The starting design is an antibody Fv directed at a PqqD family peptide modification chaperone from Pontixanthobacter.

Target: MSAIRKASGEFIETDVDDETIIVSLASGELFSVKETGLAIWKLIDGSRDRGQLITALSAAYSVDETEIAYDIDAFLTDAARAGLLA

Starting design: VH: QVQLVQSGGGLVQPGGSLRVSCAASGFTLSQYIMDWVRQAPGKGFEWVGRSAYFGGEETTEYAASVRGRFTISRHTSEDLLYLELNTVKTEDTAVYFCARYSEPIFLGYDGRPTIDIWGQGTMVTVSS VL: DIQMTQSPSSVSASVGDRVIITCRASQGISNYLAWYQQKPGRAPRLLIYDASTLQSGVPSRFSGRGSGTEFTLTINSLQPEDFATYYCQQYYSYPLTFGGGTKVEIK

Backbone model:
Amino acid sequence: MSAIRKASGEFIETDVDDETIIVSLASGELFSVKETGLAIWKLIDGSRDRGQLITALSAAYSVDETEIAYDIDAFLTDAARAGLLA
Amino acid sequence: QVQLVQSGGGLVQPGGSLRVSCAASGFTLSQYIMDWVRQAPGKGFEWVGRSAYFGGEETTEYAASVRGRFTISRHTSEDLLYLELNTVKTEDTAVYFCARYSEPIFLGYDGRPTIDIWGQGTMVTVSS
Amino acid sequence: DIQMTQSPSSVSASVGDRVIITCRASQGISNYLAWYQQKPGRAPRLLIYDASTLQSGVPSRFSGRGSGTEFTLTINSLQPEDFATYYCQQYYSYPLTFGGGTKVEIK
């Protein structure tokens, strides 16, 4: 599996309180990312594939990998559809 | 009109192989999580596996009962999802459904995607 | 794996009746539970997700309640088109699992 990377240059982001606001430059759409989604987003730095994200978040939050894997698959699918992943 | 149209299926001998196909119509397959779910005659449902697609790559999860024998794959430019059944057993006899997950409008924790569209089902019969 | 137990396995009811179907999880699943309707020879249809949220286009006579391990689907004032088999499903963790089904039949 290839490491997961953000589509740098295709969006801008700003932290507001406990969330991150992402604006797609292509569509102008606004996304709010918080809680588990924000935790996943912050771990996407080009160094981790899906399995490594699952392991990191499972350890960080003391949750089963089978539970967090569902969240990670859902988040990454949405992020890809929004044009936020390379 | 958004729909899933299945094809393939039929009779296969134990130990044999078969491919079931699922065509997306009215939406782009690569943007959605897709599952295969089966229903044995007169029985309830069993989740077979999942395909998620991001970063130009497919990622899959399988039920233990089929892991190592079944393969989910995509032909993304054709909007096709496949289930390859290998080394089949009589207990694999079922109607096989492909299923699309609904997308959340918002990136957050407000809910997980759920199945909003099912294909019509494809019968696979494993018999000597 | 999380086992989902549905009851009753079948119910005979008349048009206008109130029907209650129960689904129990072998461990806590928060509110990550869906209800599906299936008619013979047809694909299932999503009715309720997140335990209590009605899917778009589903009549308001359907409602869902519960969290944790105990969940119910209620059909208020049963209609002729509601005679079908109903299934619950958890999507808390892999593998995803379904209840055994409840067949609602005309009395």
């Amino acid at each position: 599996m290839s490491a997961i990377r953000k589509a740098s240059g295709e969006f801008i982001e700003t932290d507001v309180d406990d969330e991150t606001i992402i604006v797609s430059l292509a569509s102008g759409e606004l996304f709010s990312v918080k809680e588990t989604g924000l935790a996943i987003w912050k771990l996407i730095d080009g160094s981790r594939d899906r399995g490594q994200l699952i392991t990191a978040l499972s350890a960080a939050y003391s949750v089963d990998e089978t539970e967090i894997a569902y969240d990670i698959d859902a988040f990454l699918t949405d992020a890809a559809r929004a044009g936020l992943l390379a | 009109q958004v729909q899933l149209v299945q094809s393939g299926g039929g009779l296969v001998q134990p130990g044999g192989s078969l491919r079931v196909s699922c065509a997306a119509s009215g939406f782009t397959l690569s943007q959605y999580i897709m599952d295969w779910v089966r229903q044995a005659p007169g029985k309830g449902f069993e989740w077979v596996g999942r395909s998620a697609y991001f970063g130009g790559e497919e990622t899959t999860e399988y039920a233990a009962s089929v892991r190592g024998r079944f393969t989910i794959s995509r032909h993304t430019s054709e909007d096709l999802l496949y289930l390859e059944l290998n080394t089949v057993k009589t207990e694999d006899t079922a109607v096989y459904f492909c299923a699309r997950y609904s997308e959340p409008i918002f990136l957050g924790y407000d809910g997980r995607p759920t199945i909003d569209i099912w294909g019509q089902g494809t019968m696979v019969t494993v018999s000597s | 794996d999380i086992q989902m137990t549905q009851s009753p396995s079948s119910v005979s009811a008349s048009v206008g009746d109130r029907v209650i179907i129960t689904c129990r999880a072998s461990q806590g699943i928060s509110n990550y539970l869906a209800w599906y309707q299936q008619k013979p020879g047809r694909a299932p249809r999503l009715l309720i997700y997140d335990a209590s949220t009605l899917q778009s286009g589903v009549p308001s006579r359907f409602s869902g309640r519960g969290s944790g391990t105990e969940f119910t689907l209620t059909i208020n004032s049963l209609q002729p088109e509601d005679f079908a088999t109903y299934y619950c499903q958890q999507y808390y963790s892999y593998p995803l699992t379904f209840g055994g089904g409840t067949k609602v039949e005309i009395k």

All structures and binding effects here are computed rather than measured. Binder residues are marked HC (heavy chain) or LC (light chain), and unmarked residues belong to the target. Numbering is sequential along each chain.

The Fv sits mainly along the target's helical stretch from T66 to R81. Both chains surround Y70, the third light-chain loop meets T66 and E67, and HC R112 and HC E61 form salt bridges with the target's D71 and R50, respectively.

## Candidate 1

Q: What does HC F54→L do?

A: Predicted affinity decreases. Leucine keeps phenylalanine's contact with L76 and adds T77, but HC A52 loses D73. A larger ring may fit this helix surface better.

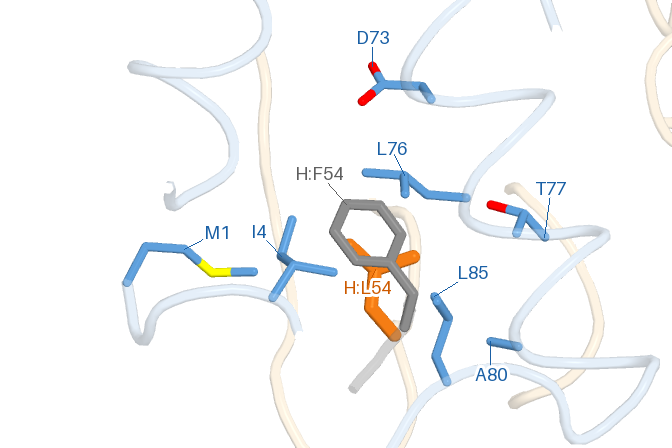
HC F54→L near L76 and T77, with the old side chain gray, the new one orange and target residues blue. Here and below, any dashes link polar atoms that lie close in one sampled model; the discussion ignores those that don't recur across predictions.

## Candidate 2

Q: How does LC Y94→A fare?

A: Predicted affinity decreases sharply. Tyrosine lies against A69 and Y70, hydrogen-bonds to D73 and makes a backbone hydrogen bond with T66. Alanine lacks the ring and hydroxyl, but no reliable pose emerges to show its contacts.

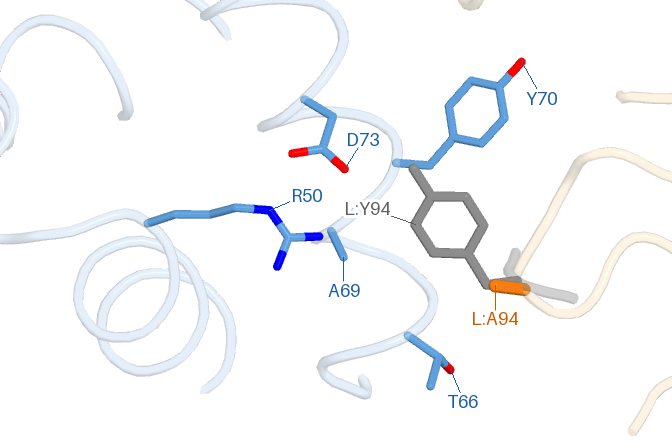
LC Y94→A near A69, Y70 and D73.

## Candidate 3

Q: What about LC Y94→M?

A: It decreases predicted affinity. The backbone bond to T66 survives, but the contacts with A69, Y70 and D73 go. HC Y101 now meets Y70, apparently without making up the loss.

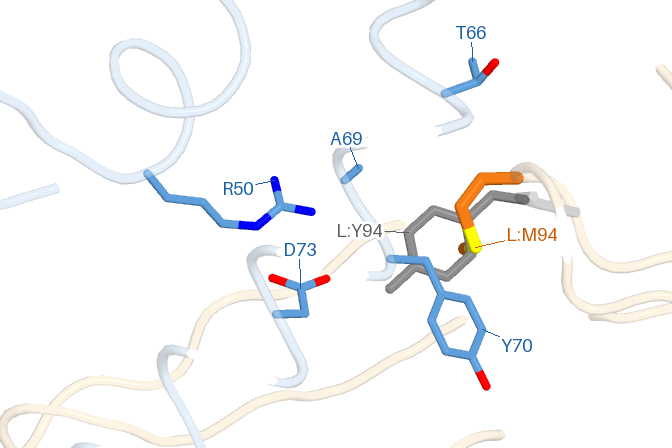
LC Y94→M near T66, Y70 and D73.

## Candidate 4

Q: What follows from HC F54→Y?

A: Predicted affinity increases, making this candidate the current lead. Phenylalanine touches only L76, whereas tyrosine also reaches M1, I4, D73 and T77 and hydrogen-bonds to the target's R50 and D73. Its hydroxyl seems to suit the charged edge of this hydrophobic patch.

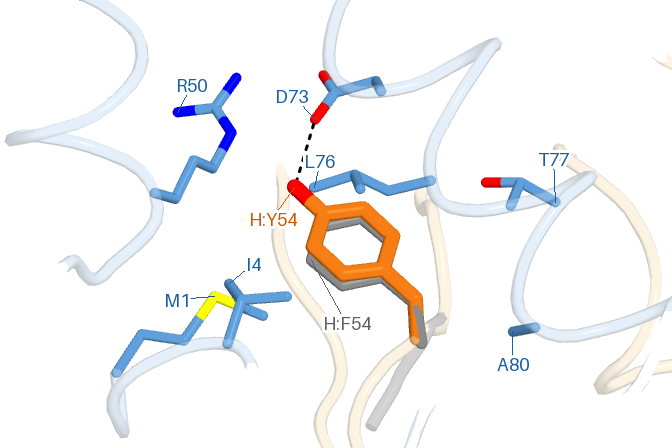
HC F54→Y near the target's I4, R50, D73 and L76.

## Candidate 5

Q: How does HC G108→N compare?

A: Predicted affinity stays about level, so the current lead stands. Glycine only grazes K34, E35 and G37, and asparagine is similarly loose beside S32 and K34.

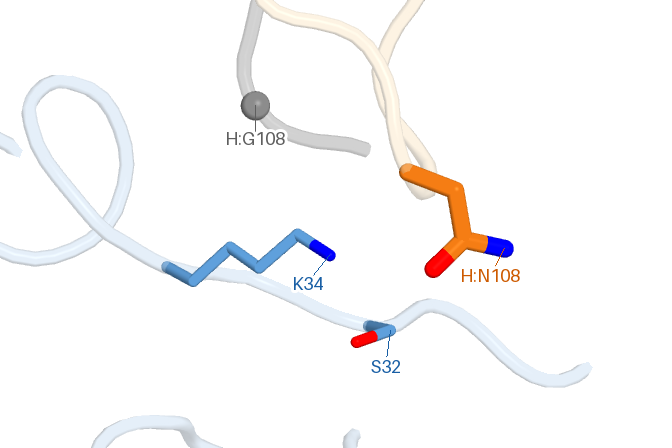
HC G108→N near S32 and K34, with the old binder laid onto the new pose.

## Candidate 6

Q: What happens with LC Y94→H?

A: There is a large decrease in predicted affinity. Histidine still meets Y70 but loses A69 and the bonds to T66 and D73. Its shorter ring probably cannot span the site as tyrosine does.

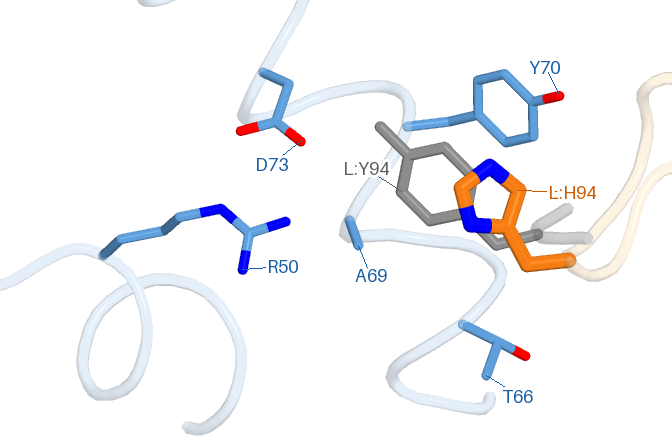
LC Y94→H near T66, A69, Y70 and D73.

## Candidate 7

Q: What does LC L96→Y bring?

A: Predicted affinity decreases steeply. Leucine rests against Y70, and the mutated binder cannot be placed with confidence. Crowding around Y70 is one possible cause.

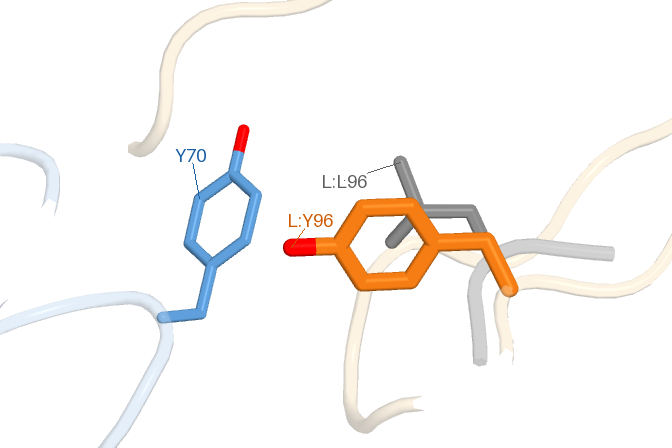
LC L96→Y beside Y70.

## Candidate 8

Q: How do HC A52→G and HC Y101→I fare together?

A: The pair decreases predicted affinity. Glycine gives up alanine's packing against D73, isoleucine loses tyrosine's faint contact with Y70, and HC Y54 loses its hydrogen bonds. Either mutation could be responsible.

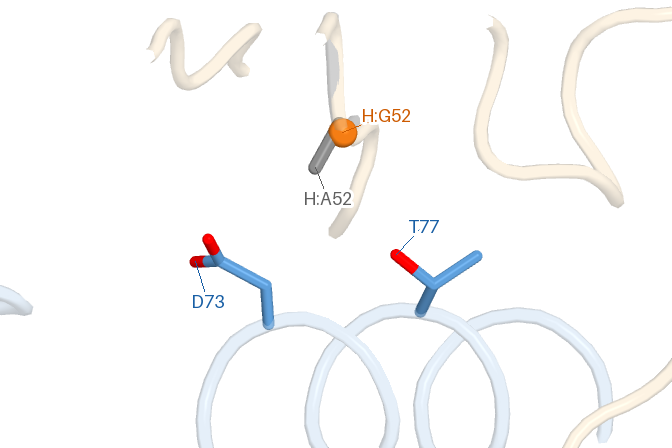
HC A52→G near D73 and T77.

## Candidate 9

Q: What about HC Y109→F with LC S93→H?

A: Predicted affinity decreases greatly. Phenylalanine keeps F75 but loses A74, while histidine retains T66 and E67 and adds a hydrogen bond to T66. HC Y54 and HC T59 lose their bonds to target R50, which may contribute.

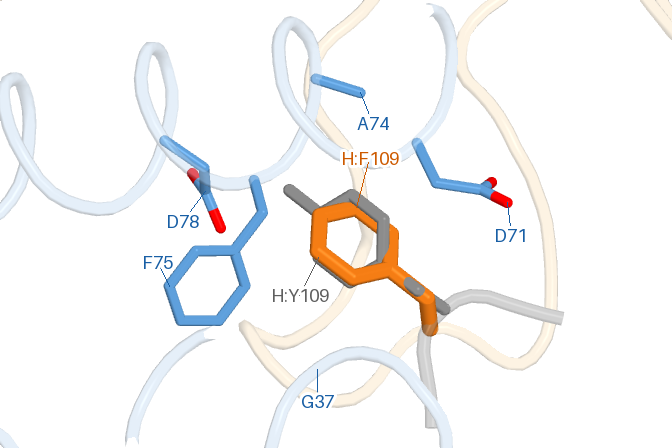
HC Y109→F near A74 and F75.

## Candidate 10

Q: What comes of HC L107→F plus LC L96→R?

A: Together they sharply decrease predicted affinity. Phenylalanine trades a backbone bond with S32 for hydrophobic contacts including F31 and F75, and arginine adds a hydrogen bond to Y70. However, HC R50 leaves Y70 for a salt bridge with D73, close to target R50. Repulsion there may offset the gains.

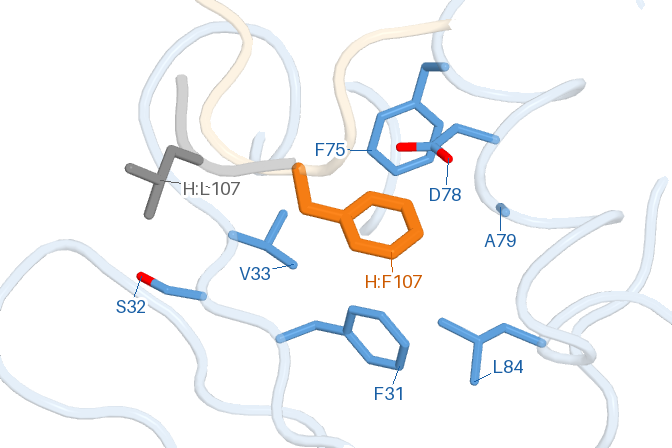
HC L107→F near F31, S32 and F75.

## Candidate 11

Q: What is the effect of HC I33→E?

A: Predicted affinity decreases. Glutamate keeps isoleucine's contacts with A74 and T77 but brings a negative charge near D73, which probably repels it.

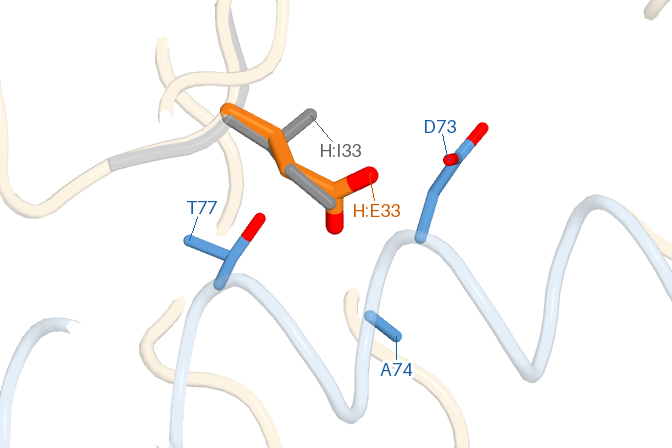
HC I33→E near D73, A74 and T77.

## Candidate 12

Q: How do HC Y54→H and HC F106→K perform?

A: A large decrease in predicted affinity follows. Histidine retains only L76. Lysine abandons phenylalanine's largely hydrophobic patch, including F31, V33, F75 and L84, and merely brushes D78. Both losses plausibly matter.

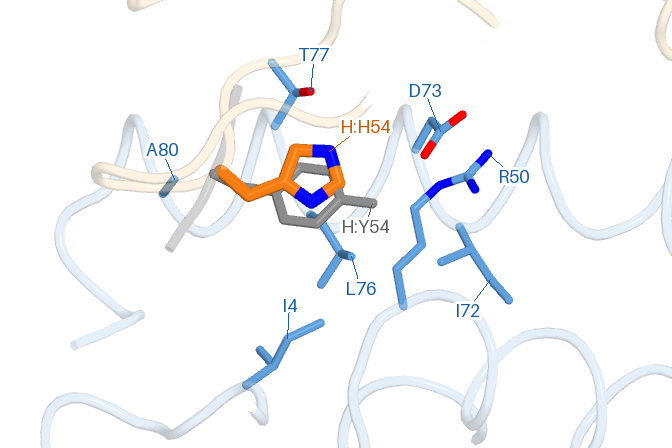
HC Y54→H near D73, L76 and T77.

## Candidate 13

Q: What happens with HC T59→Y?

A: The mutation increases predicted affinity and joins HC Y54 in the current lead. Like threonine, tyrosine lies against the target's M1 and R50, but it lacks the hydrogen bond to the latter. The contacts do not explain the gain.

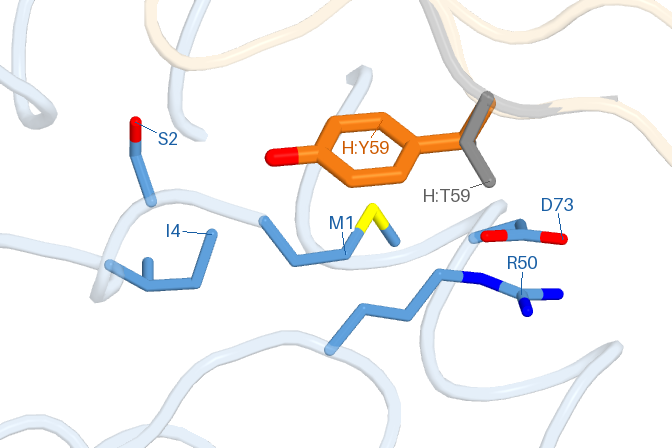
HC T59→Y near the target's M1 and R50.

## Candidate 14

Q: What do HC Q31→E and HC Y59→T do?

A: Predicted affinity decreases. Glutamate stays against R81 but loses the backbone hydrogen bond, and threonine keeps target R50 but loses M1. Undoing the previous gain may account for the result, leaving glutamate's role uncertain.

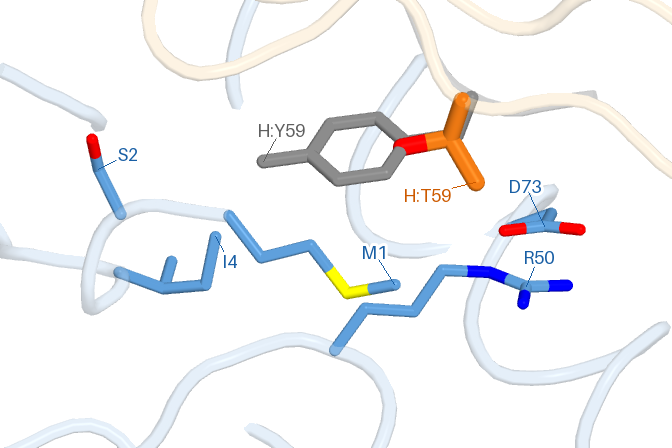
HC Y59→T near the target's M1 and R50.

## Candidate 15

Q: What about HC Y101→L with HC G108→N?

A: Predicted affinity increases, and both mutations enter the current lead. Leucine, like tyrosine, only skims Y70. Where glycine made little contact, asparagine now meets F31 and hydrogen-bonds to the backbone of S32 on a target strand. Asparagine alone made little difference in candidate 5, so any benefit from it may depend on the surrounding residues.

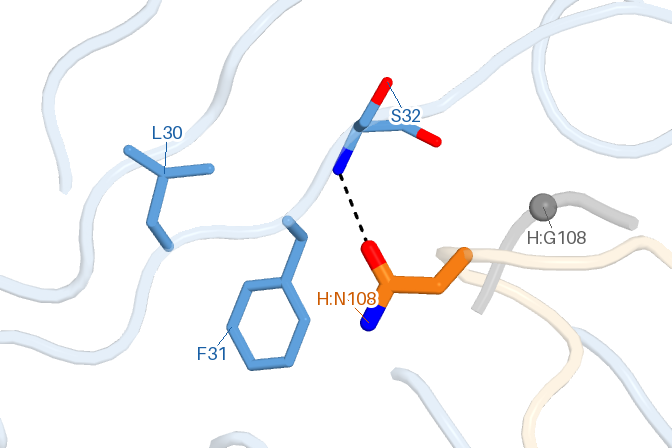
HC G108→N near F31 and S32, with the old binder laid onto the new pose.

## Candidate 16

Q: What follows from HC L107→R and LC Y94→R?

A: They decrease predicted affinity steeply. HC R107 gains a salt bridge with E29 and keeps F31, but loses leucine's F75, D78, A79 and L84 contacts. LC R94 loses the bonds to T66 and D73 and approaches the like-charged target R50. Lost packing and repulsion may both contribute.

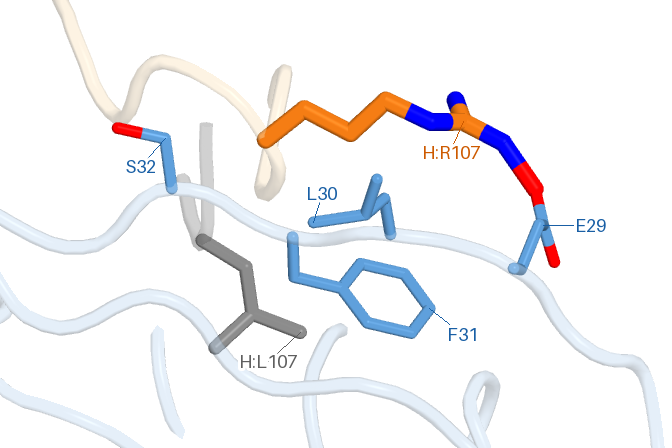
HC L107→R near E29 and F31, with the old binder laid onto the new pose.

## Candidate 17

Q: How do HC Y54→F and HC Y59→T fare?

A: Predicted affinity decreases. Threonine keeps the target's M1 and R50, while phenylalanine keeps L76 and gains M1 but loses I4, T77 and D73. This fits the earlier gains from each tyrosine alone.

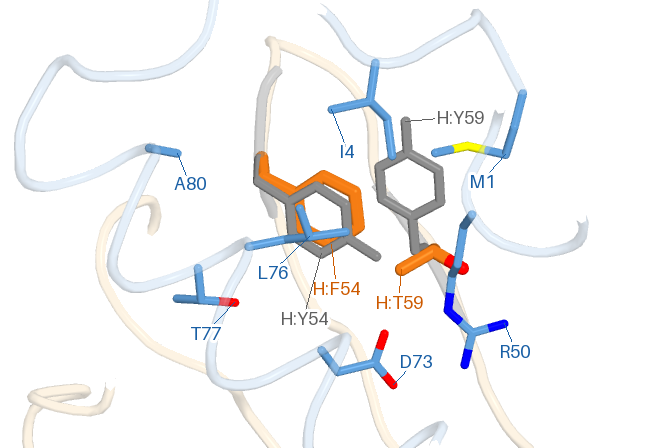
HC Y54→F and HC Y59→T near the target's M1, R50, D73 and L76.

## The overall best design

Candidate 15 is the best, carrying HC F54→Y, HC T59→Y, HC Y101→L and HC G108→N. Its predicted affinity is far above the starting design's, and its interface is modelled with confidence.

Final design: VH: QVQLVQSGGGLVQPGGSLRVSCAASGFTLSQYIMDWVRQAPGKGFEWVGRSAYYGGEEYTEYAASVRGRFTISRHTSEDLLYLELNTVKTEDTAVYFCARLSEPIFLNYDGRPTIDIWGQGTMVTVSS VL: DIQMTQSPSSVSASVGDRVIITCRASQGISNYLAWYQQKPGRAPRLLIYDASTLQSGVPSRFSGRGSGTEFTLTINSLQPEDFATYYCQQYYSYPLTFGGGTKVEIK

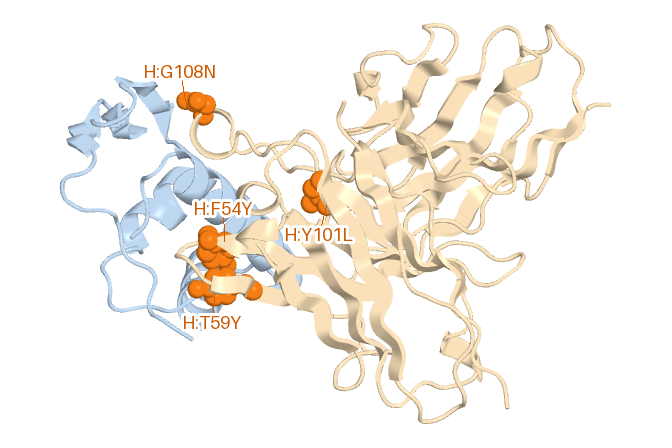
The final complex, with the target pale blue, the binder pale orange and side chains that differ from the start as orange spheres.

## What the target wants

The predictions favor tyrosines at HC 54 and LC 94, each laying a ring against the helical surface and hydrogen-bonding to D73. They also favor tyrosine over threonine at HC 59, and leucine at LC 96 beside Y70. In the third heavy-chain loop, hydrophobic HC F106 and HC L107 cover the surface around F75, and HC L101 and HC N108 are favored as a pair. HC E61, HC E103 and HC R112 supply salt bridges to the target's R50, R81 and D71.

The predictions argue against replacing LC Y94, adding bulk at LC 96 or placing an acid at HC 33 near D73. Positive charges at HC 106, HC 107, LC 94 and LC 96 also look unfavorable, though each appears only alongside another mutation.